# Side-chain swaps in a minibinder against dynein light chain

The surface this binder covers on dynein light chain from Stramenopiles has two parts: a stretch of β-sheet and the helix beside it. The sheet offers backbone for strand pairing and a patch of nonpolar side chains, while the helix presents a mix of nonpolar and charged ones.

Target sequence: MSEAPSWQHMWGATVRMPCDMEDDILEDVIKLVTKKLKEYDADGWEKCGLTVCEEVKAHLDATWEAYWLVCIGRNFGSYVTHVTRNFVFFYYNEKAIMVYKAG

Starting binder, 71 residues: MKTVIFRVFTEFGLFVEKTDLWSDDENAPVIIDVYKTEEGFLLIYISNEDGSDEYFFVIDESDEYEIEVLN

Predicted structure:
């Protein structure tokens, strides 16, 4: 019998656990992404996805040092198995978000 | 179903993302659009034909990348 993944709801997002990202970075990531997704929701998904990815990466590279990778999708059926420090996978509404630090 | 492998070659190493796009037609295209931003990023959009599975990736414009599509 395999263990099922666990999920924790925080700041409007449903986060896949375990997550080894530092708490202050995790809070910043989730709050920024959810704020941006709410902010651009009326502009349509294409603009929302594009704008949020750009702004989140710019913020994280400036605030928490380079190099961050950001992926946002809809109906995201991921086989992503990256187990790295500073990695998070979460849902906000129907959107799946992956954020992790390369360096 | 199509599998898309996205590779990014950075100064910190090679990063590989693998994802599946649903398709019941082996001839259906994978949609790939790339946008350059004023902030010096590339935004990469990848989706199946009808957009029901879709992704946005962001990388530095100076990074080399590859996209491989497998059936």
């Amino acid at each position: 019998m395999s263990e099922a993944p666990s999920w924790q709801h925080m700041w409007g997002a449903t986060v896949r656990m375990p997550c080894d990202m530092e708490d202050d970075i995790l809070e910043d990531v989730i709050k920024l992404v959810t704020k941006k997704l709410k902010e651009y929701d009326a502009d349509g998904w294409e603009k929302c996805g594009l704008t949020v990815c750009e702004e989140v990466k710019a913020h994280l590279d400036a605030t928490w040092e380079a190099y961050w990778l950001v992926c946002i999708g809809r109906n995201f059926g991921s086989y992503v198995t990256h187990v790295t420090r500073n990695f998070v996978f979460f849902y906000y509404n129907e959107k799946a978000i992956m954020v992790y630090k390369a360096g | 179903m199509k599998t898309v492998i996205f590779r990014v070659f950075t100064e910190f190493g090679l990063f590989v993302e693998k994802t599946d796009l649903w398709s019941d037609d082996e001839n259906a295209p994978v949609i790939i659009d790339v946008y350059k931003t004023e902030e010096g990023f590339l935004l990469i959009y990848i989706s199946n034909e009808d957009g029901s599975d879709e992704y946005f990736f962001v990388i530095d414009e100076s990074d080399e990348y590859e996209i491989e599509v497998l059936n």

All structures and binding outcomes here are computational estimates, and none has been measured. At the start, the binder's fifth strand pairs with the target strand containing V70 and I72, and its third and fourth strands lie against the helix. Each design is built on the baseline, meaning the best design so far, and compared with it. Swaps always refer to binder residues.

## E54N/D63H

Binder E54, on strand 5, rests against target W45 and makes a backbone hydrogen bond with target R74. Binder D63 sits in a loop without a consistent contact. Owing to E54N/D63H, the complex is predicted to weaken. The variant cannot be placed reliably on the target. Position 54 is the likelier cause because it lies in the interface, but the two swaps are not separated.

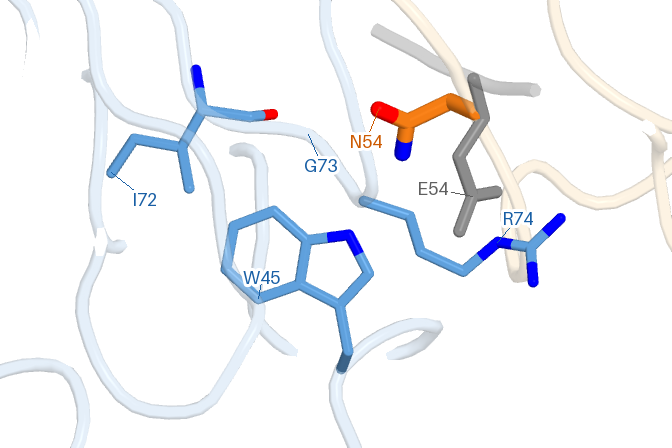
E54N near target W45 and R74, with the old side chain in gray, the new one in orange and target residues in blue. In every panel, a dashed line is a polar contact in that particular model; some don't hold up in repeat predictions, and the text doesn't count them.

## D53P/F57D

Binder loop residue D53 grazes target R74 and N75, and F57 on strand 5 covers target C71. Relative to the baseline, D53P/F57D is expected to bind worse. No dependable binding mode emerges. Aspartate may put a charge on a nonpolar patch, and proline may distort the approach to the pairing strand.

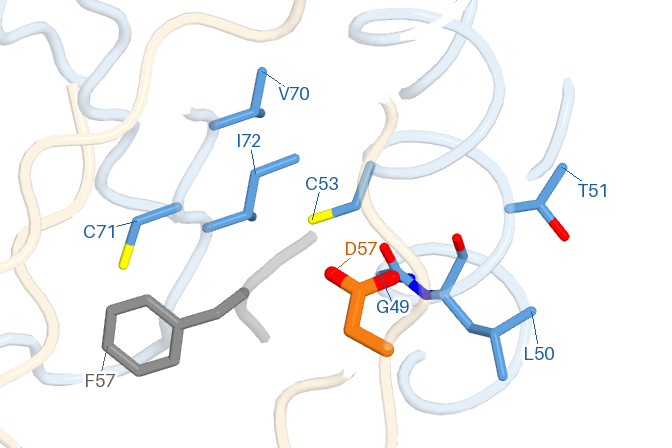
F57D overlaid on the earlier design's pose, near target V70, C71 and I72.

## Y35L/F41V

Both binder aromatics face the helix: Y35 on strand 3 touches target L50, and F41 on strand 4 lies over target K57 and A58. In the prediction, the Y35L/F41V variant looks like a worse binder than the baseline. Its placement is uncertain. Both replacements are hydrophobic but smaller, so lost reach is a plausible cause.

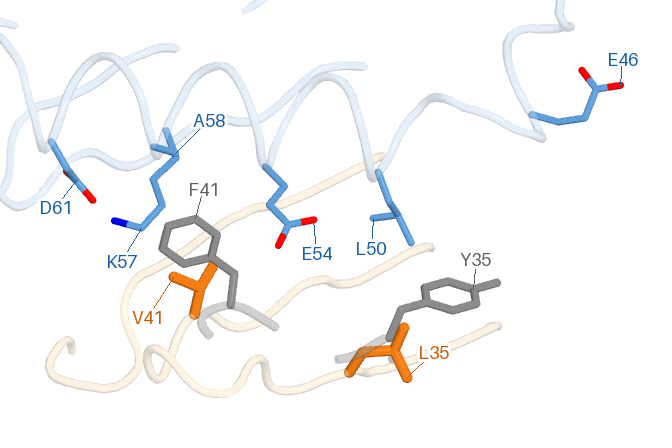
Y35L and F41V beside target L50, E54, K57 and A58.

## V58E

Here the swap is V58E, on strand 5. The valine nestles among target C53, K57 and V70, and its backbone hydrogen-bonds with that of V70. Predicted binding is diminished by the change. The model finds no convincing complex, probably because a carboxylate is costly to bury between helix and sheet, even with a lysine nearby.

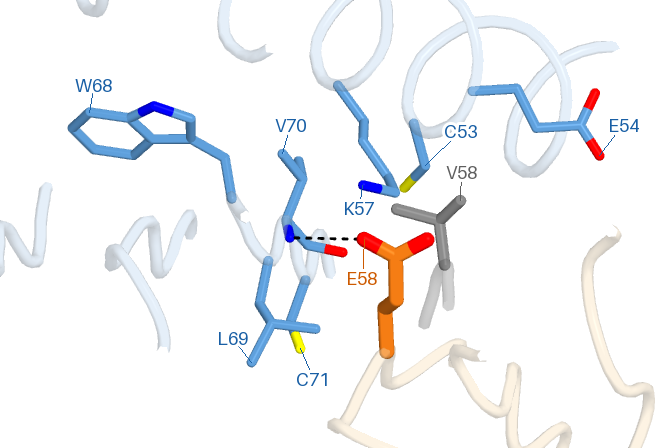
V58E among target C53, K57 and V70.

## F15I/D60L

Binder F15, on strand 2, contacts target L69 and Y100. Binder D60, on strand 5, forms a salt bridge with target K57, leans on Y67 and sits near the like-charged D61. Owing to F15I/D60L, the modelled complex weakens. The new contacts cannot be trusted, but the loss of either the aromatic ring or the salt bridge could be responsible.

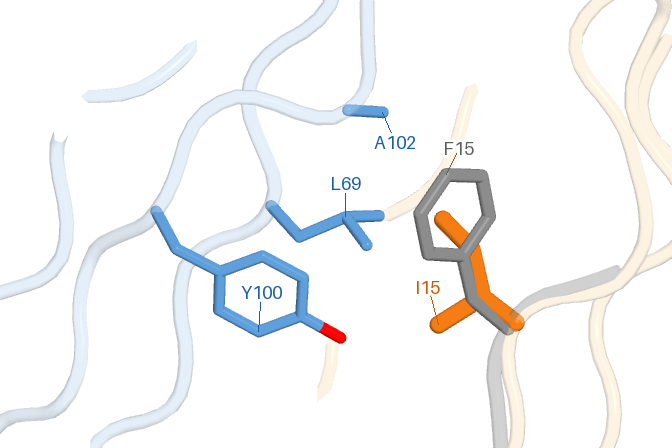
F15I superimposed on the earlier design's pose, with target L69, Y100 and A102.

## F41K

This design puts lysine in place of the binder ring that covers target K57 and A58. Relative to the baseline, F41K is predicted to bind worse. It has no well-defined position on the target. The swap likely gives up broad packing against the helix while bringing a positive charge close to target K57.

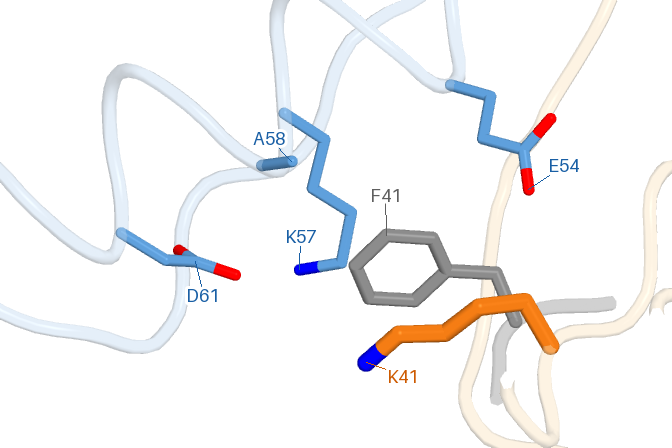
F41K facing target E54, K57, A58 and D61.

## D60V

Binder D60 now changes alone, removing the charge that sits near both target K57 and target D61. The D60V variant looks, by computation, like a worse binder than the baseline. No reliable arrangement is found. The salt bridge with K57 may be worth more than any relief from repulsion by D61.

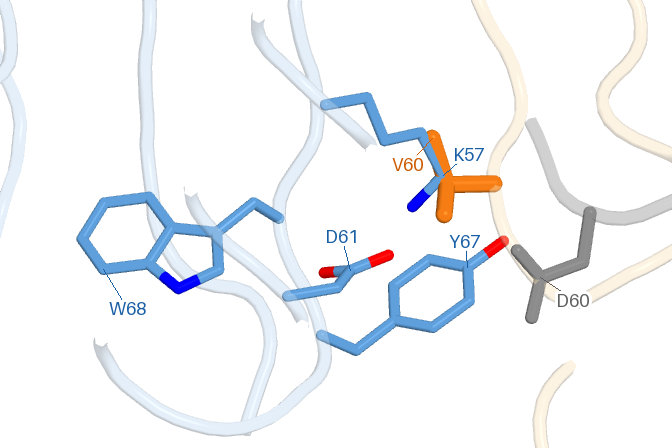
D60V laid onto the earlier design's pose, beside target K57, D61 and Y67.

## V58W

Here V58W puts the largest side chain at the binder position enclosed by target C53, K57 and V70. Computed binding is reduced by it. The docking is unresolved, and a reasonable inference is that the indole cannot fit without prying the paired strands apart.

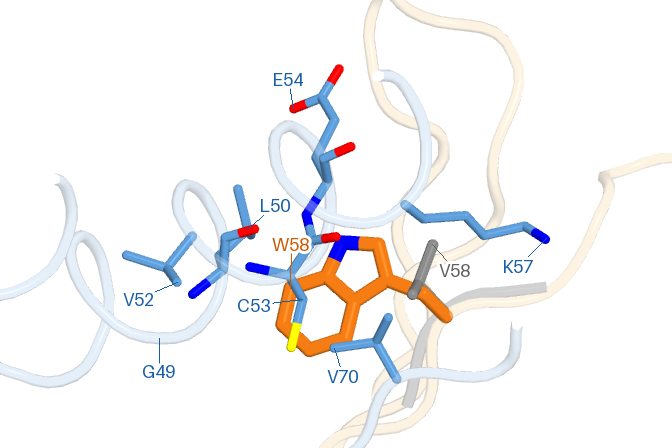
V58W on the earlier design's pose, with target C53, K57 and V70.

## Y45H

Binder Y45 lies on strand 4 and has no persistent contact with the target. Owing to Y45H, the complex is predicted to strengthen, and this design becomes the baseline. The histidine only brushes target L50, too little to explain the result. A smaller ring might let neighboring side chains settle against the helix, but that is speculation.

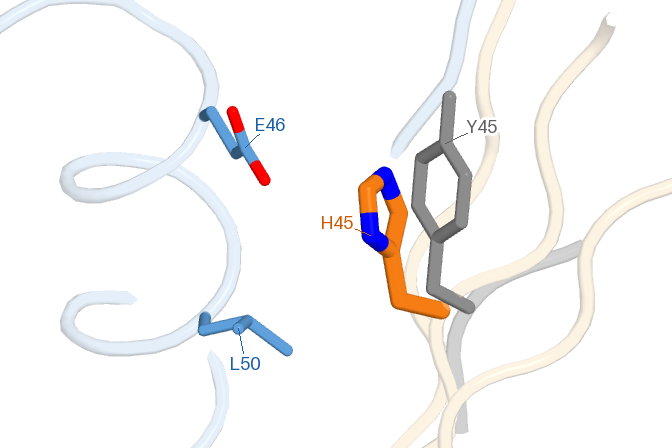
Y45H near target E46 and L50.

## E17D/T19F

On binder strand 2, E17 touches target M98 and hydrogen-bonds to target Y100, while T19 meets target F76. Relative to the baseline, E17D/T19F is expected to bind better, so both swaps are carried forward with Y45H.

The new residues keep the same partners, but their surroundings change. Backbone hydrogen bonds appear between binder V16 and target V80, and between binder K18 and target S78. Binder Y55 also reaches target R74, while binder F12 leaves target Y67. The gain plausibly comes from strand 2 pairing with the target, though neither swap can be credited alone.

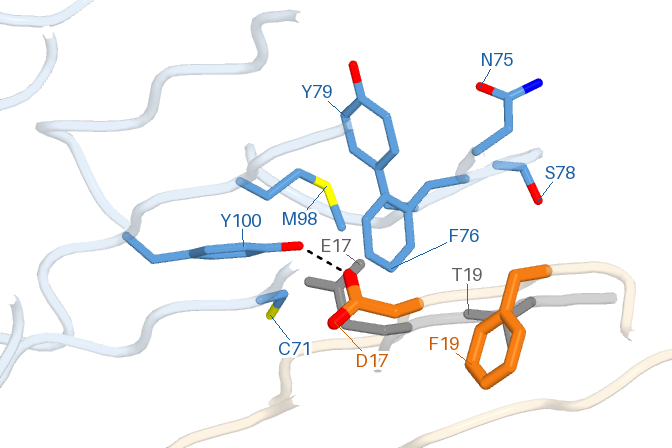
E17D and T19F with target F76, S78, M98 and Y100.

## V58I

Isoleucine adds just one methylene to binder V58, which still sits against target C53, K57 and V70. In the model, the V58I variant looks like a far worse binder than the baseline. It yields no trustworthy complex. Together with the glutamate and tryptophan results, this suggests a site with almost no room beyond valine.

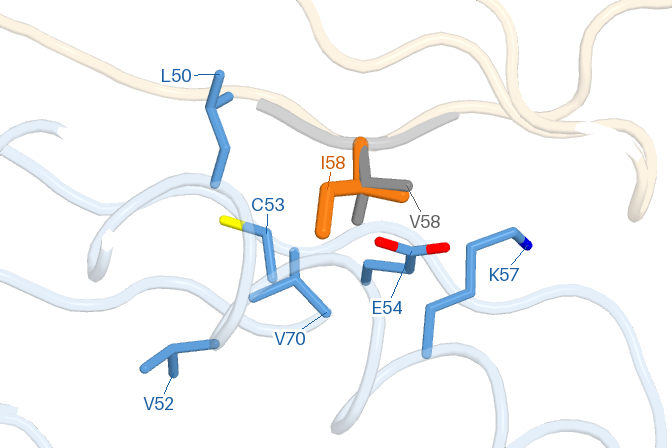
V58I overlaid on the earlier design's pose, among target C53, K57 and V70.

## F41I/E54K

Here F41I and E54K are examined together. Binder F41 covers target K57 and A58, while binder E54 now only skims target E46, I72, G73 and R74. Predicted binding is greatly diminished by the pair.

Binder K54 gains a salt bridge with target E46 and lies against it and W45. However, binder I41 retains only target K57, and binder V58 loses its packing against target V70. The new ion pair apparently cannot make up for poorer nonpolar packing, although the effect of each swap is unknown.

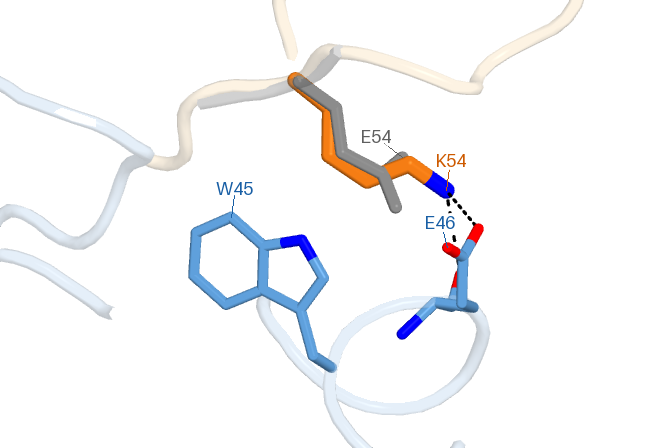
E54K next to target W45 and E46.

## L43F

Binder L43 projects from strand 4 onto target E54 in the helix. Owing to L43F, the computed complex weakens sharply. The variant's orientation is undetermined. A rigid, bulkier ring probably crowds the space between the binder's sheet and the target's helix.

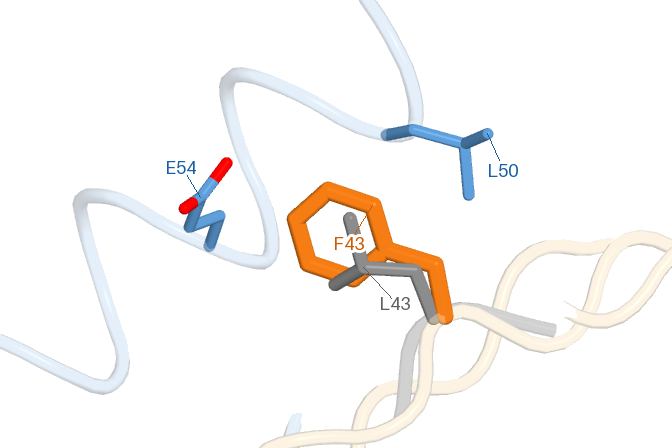
L43F superimposed on the earlier design's pose, with target L50 and E54.

## D17M

Binder D17, on strand 2, contacts target M98 and hydrogen-bonds to target Y100. Relative to the baseline, D17M is predicted to bind better, and it is kept alongside T19F and Y45H.

Methionine gives up the hydrogen bond but spans target C71, F76 and M98. Binder F15 also picks up target T81 and F87. This patch is largely nonpolar, so a flexible hydrophobic chain likely suits it better than either acid, which must shed water to sit there.

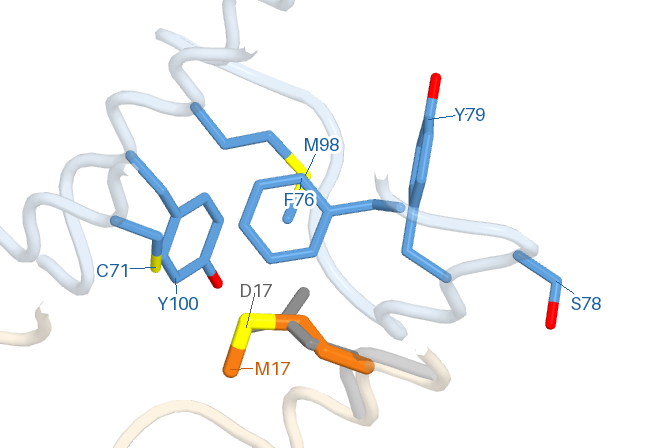
D17M among target C71, F76, M98 and Y100.

## I59R

Binder I59, on strand 5, rests on target L69. The I59R variant looks like a much worse binder than the baseline in the prediction.

Arginine still touches L69, but binder V8 loses that contact, and binder F57 trades target F76 for L69. The salt bridge from binder D53 to target R74 also disappears. Accommodating a long, charged side chain in this nonpolar cluster seems to disturb contacts well beyond it.

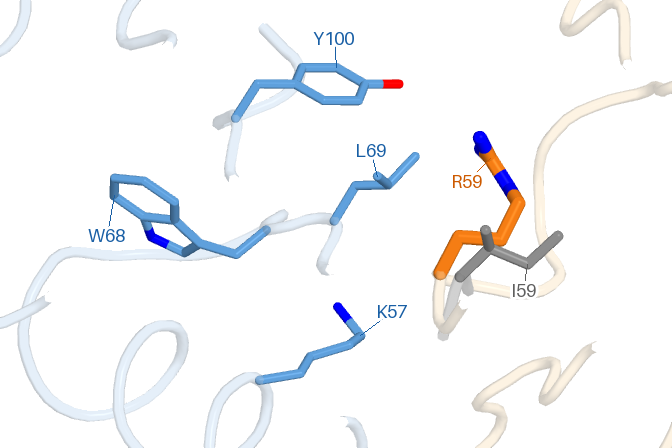
I59R near target W68, L69 and Y100.

## L43Y/V58I

Here two helix-facing binder residues grow together: L43, which touches target L50 and E54, and V58, which touches target C53, K57 and V70. Modelled binding is severely reduced by L43Y/V58I. No credible binding geometry results. V58I was already unfavorable alone, as was a ring at position 43, so crowding at either site could account for this.

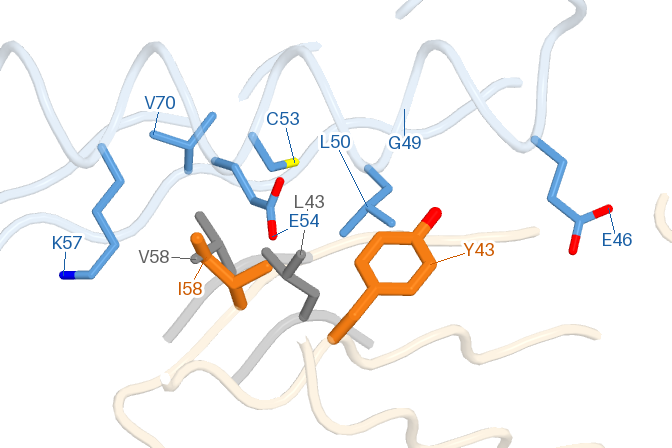
L43Y and V58I laid onto the earlier design's pose, with target L50, C53, E54 and V70.

## F41Q

In the current baseline, binder F41 spreads across target E54, K57 and A58. Owing to F41Q, the complex is predicted to weaken greatly.

Glutamine makes only glancing contact with target E54 and K57, and the binder shifts. Binder F12, F15 and F19 gain target Y67, A102 and C71 respectively, while binder V8, T10 and F15 lose target L69, A102 and T81. The ring probably steadies the binder by covering the alanine and the hydrocarbon stems of the charged helix residues, which would also fit the valine, isoleucine and lysine designs.

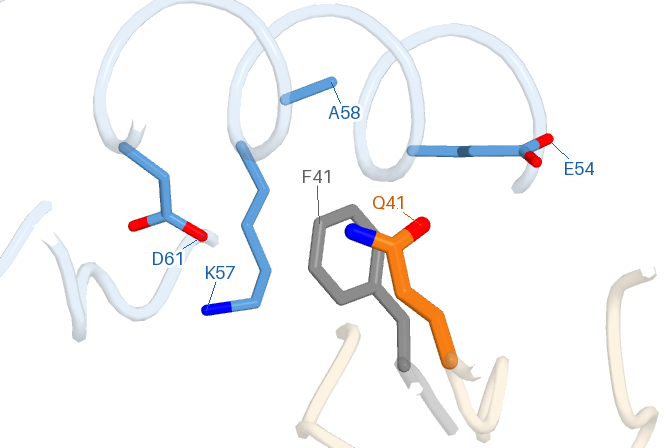
F41Q opposite target E54, K57 and A58.

## The overall best design

The best design carries E17M/T19F/Y45H relative to the start, with position 17 passing through aspartate. It is predicted to bind far better than the starting binder, and its interface is modelled with confidence.

Final sequence: MKTVIFRVFTEFGLFVMKFDLWSDDENAPVIIDVYKTEEGFLLIHISNEDGSDEYFFVIDESDEYEIEVLN

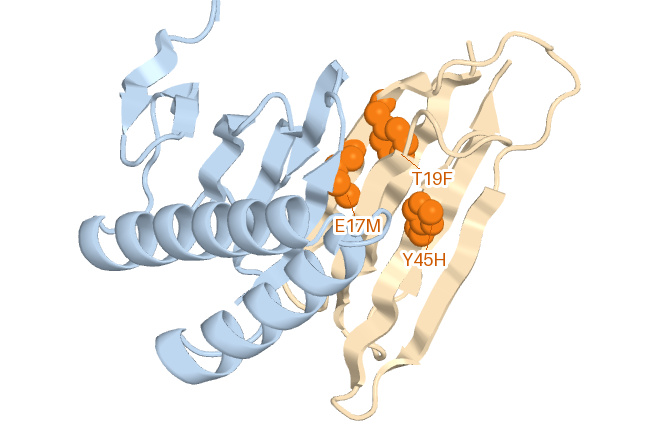
The whole final complex, with the target in pale blue, the binder in pale orange and the side chains changed by E17M/T19F/Y45H as orange spheres.

## What this target wants from a binder

The predictions favor backbone pairing along two binder strands. On strand 5, F56 and V58 pair with target I72 and V70. On strand 2, V16 pairs with target V80, and K18 with target G77 and S78.

Over the target's sheet, they favor nonpolar side chains: methionine at binder position 17 to reach target C71, F76 and M98, with binder F15, F19 and F57 around it and I59 on target L69. Designs that put a charge at binder position 57 or 59 fare worse.

Along the helix, size appears to matter as much as hydrophobicity. The preferred binder residues are valine at 58, leucine at 43, phenylalanine at 41 and histidine rather than tyrosine at 45, with aspartate at 60 to pair with target K57. The predictions argue against enlarging 58 or 43, replacing the ring at 41 with a smaller or polar side chain, and trading the acid at 60 for a hydrophobic residue.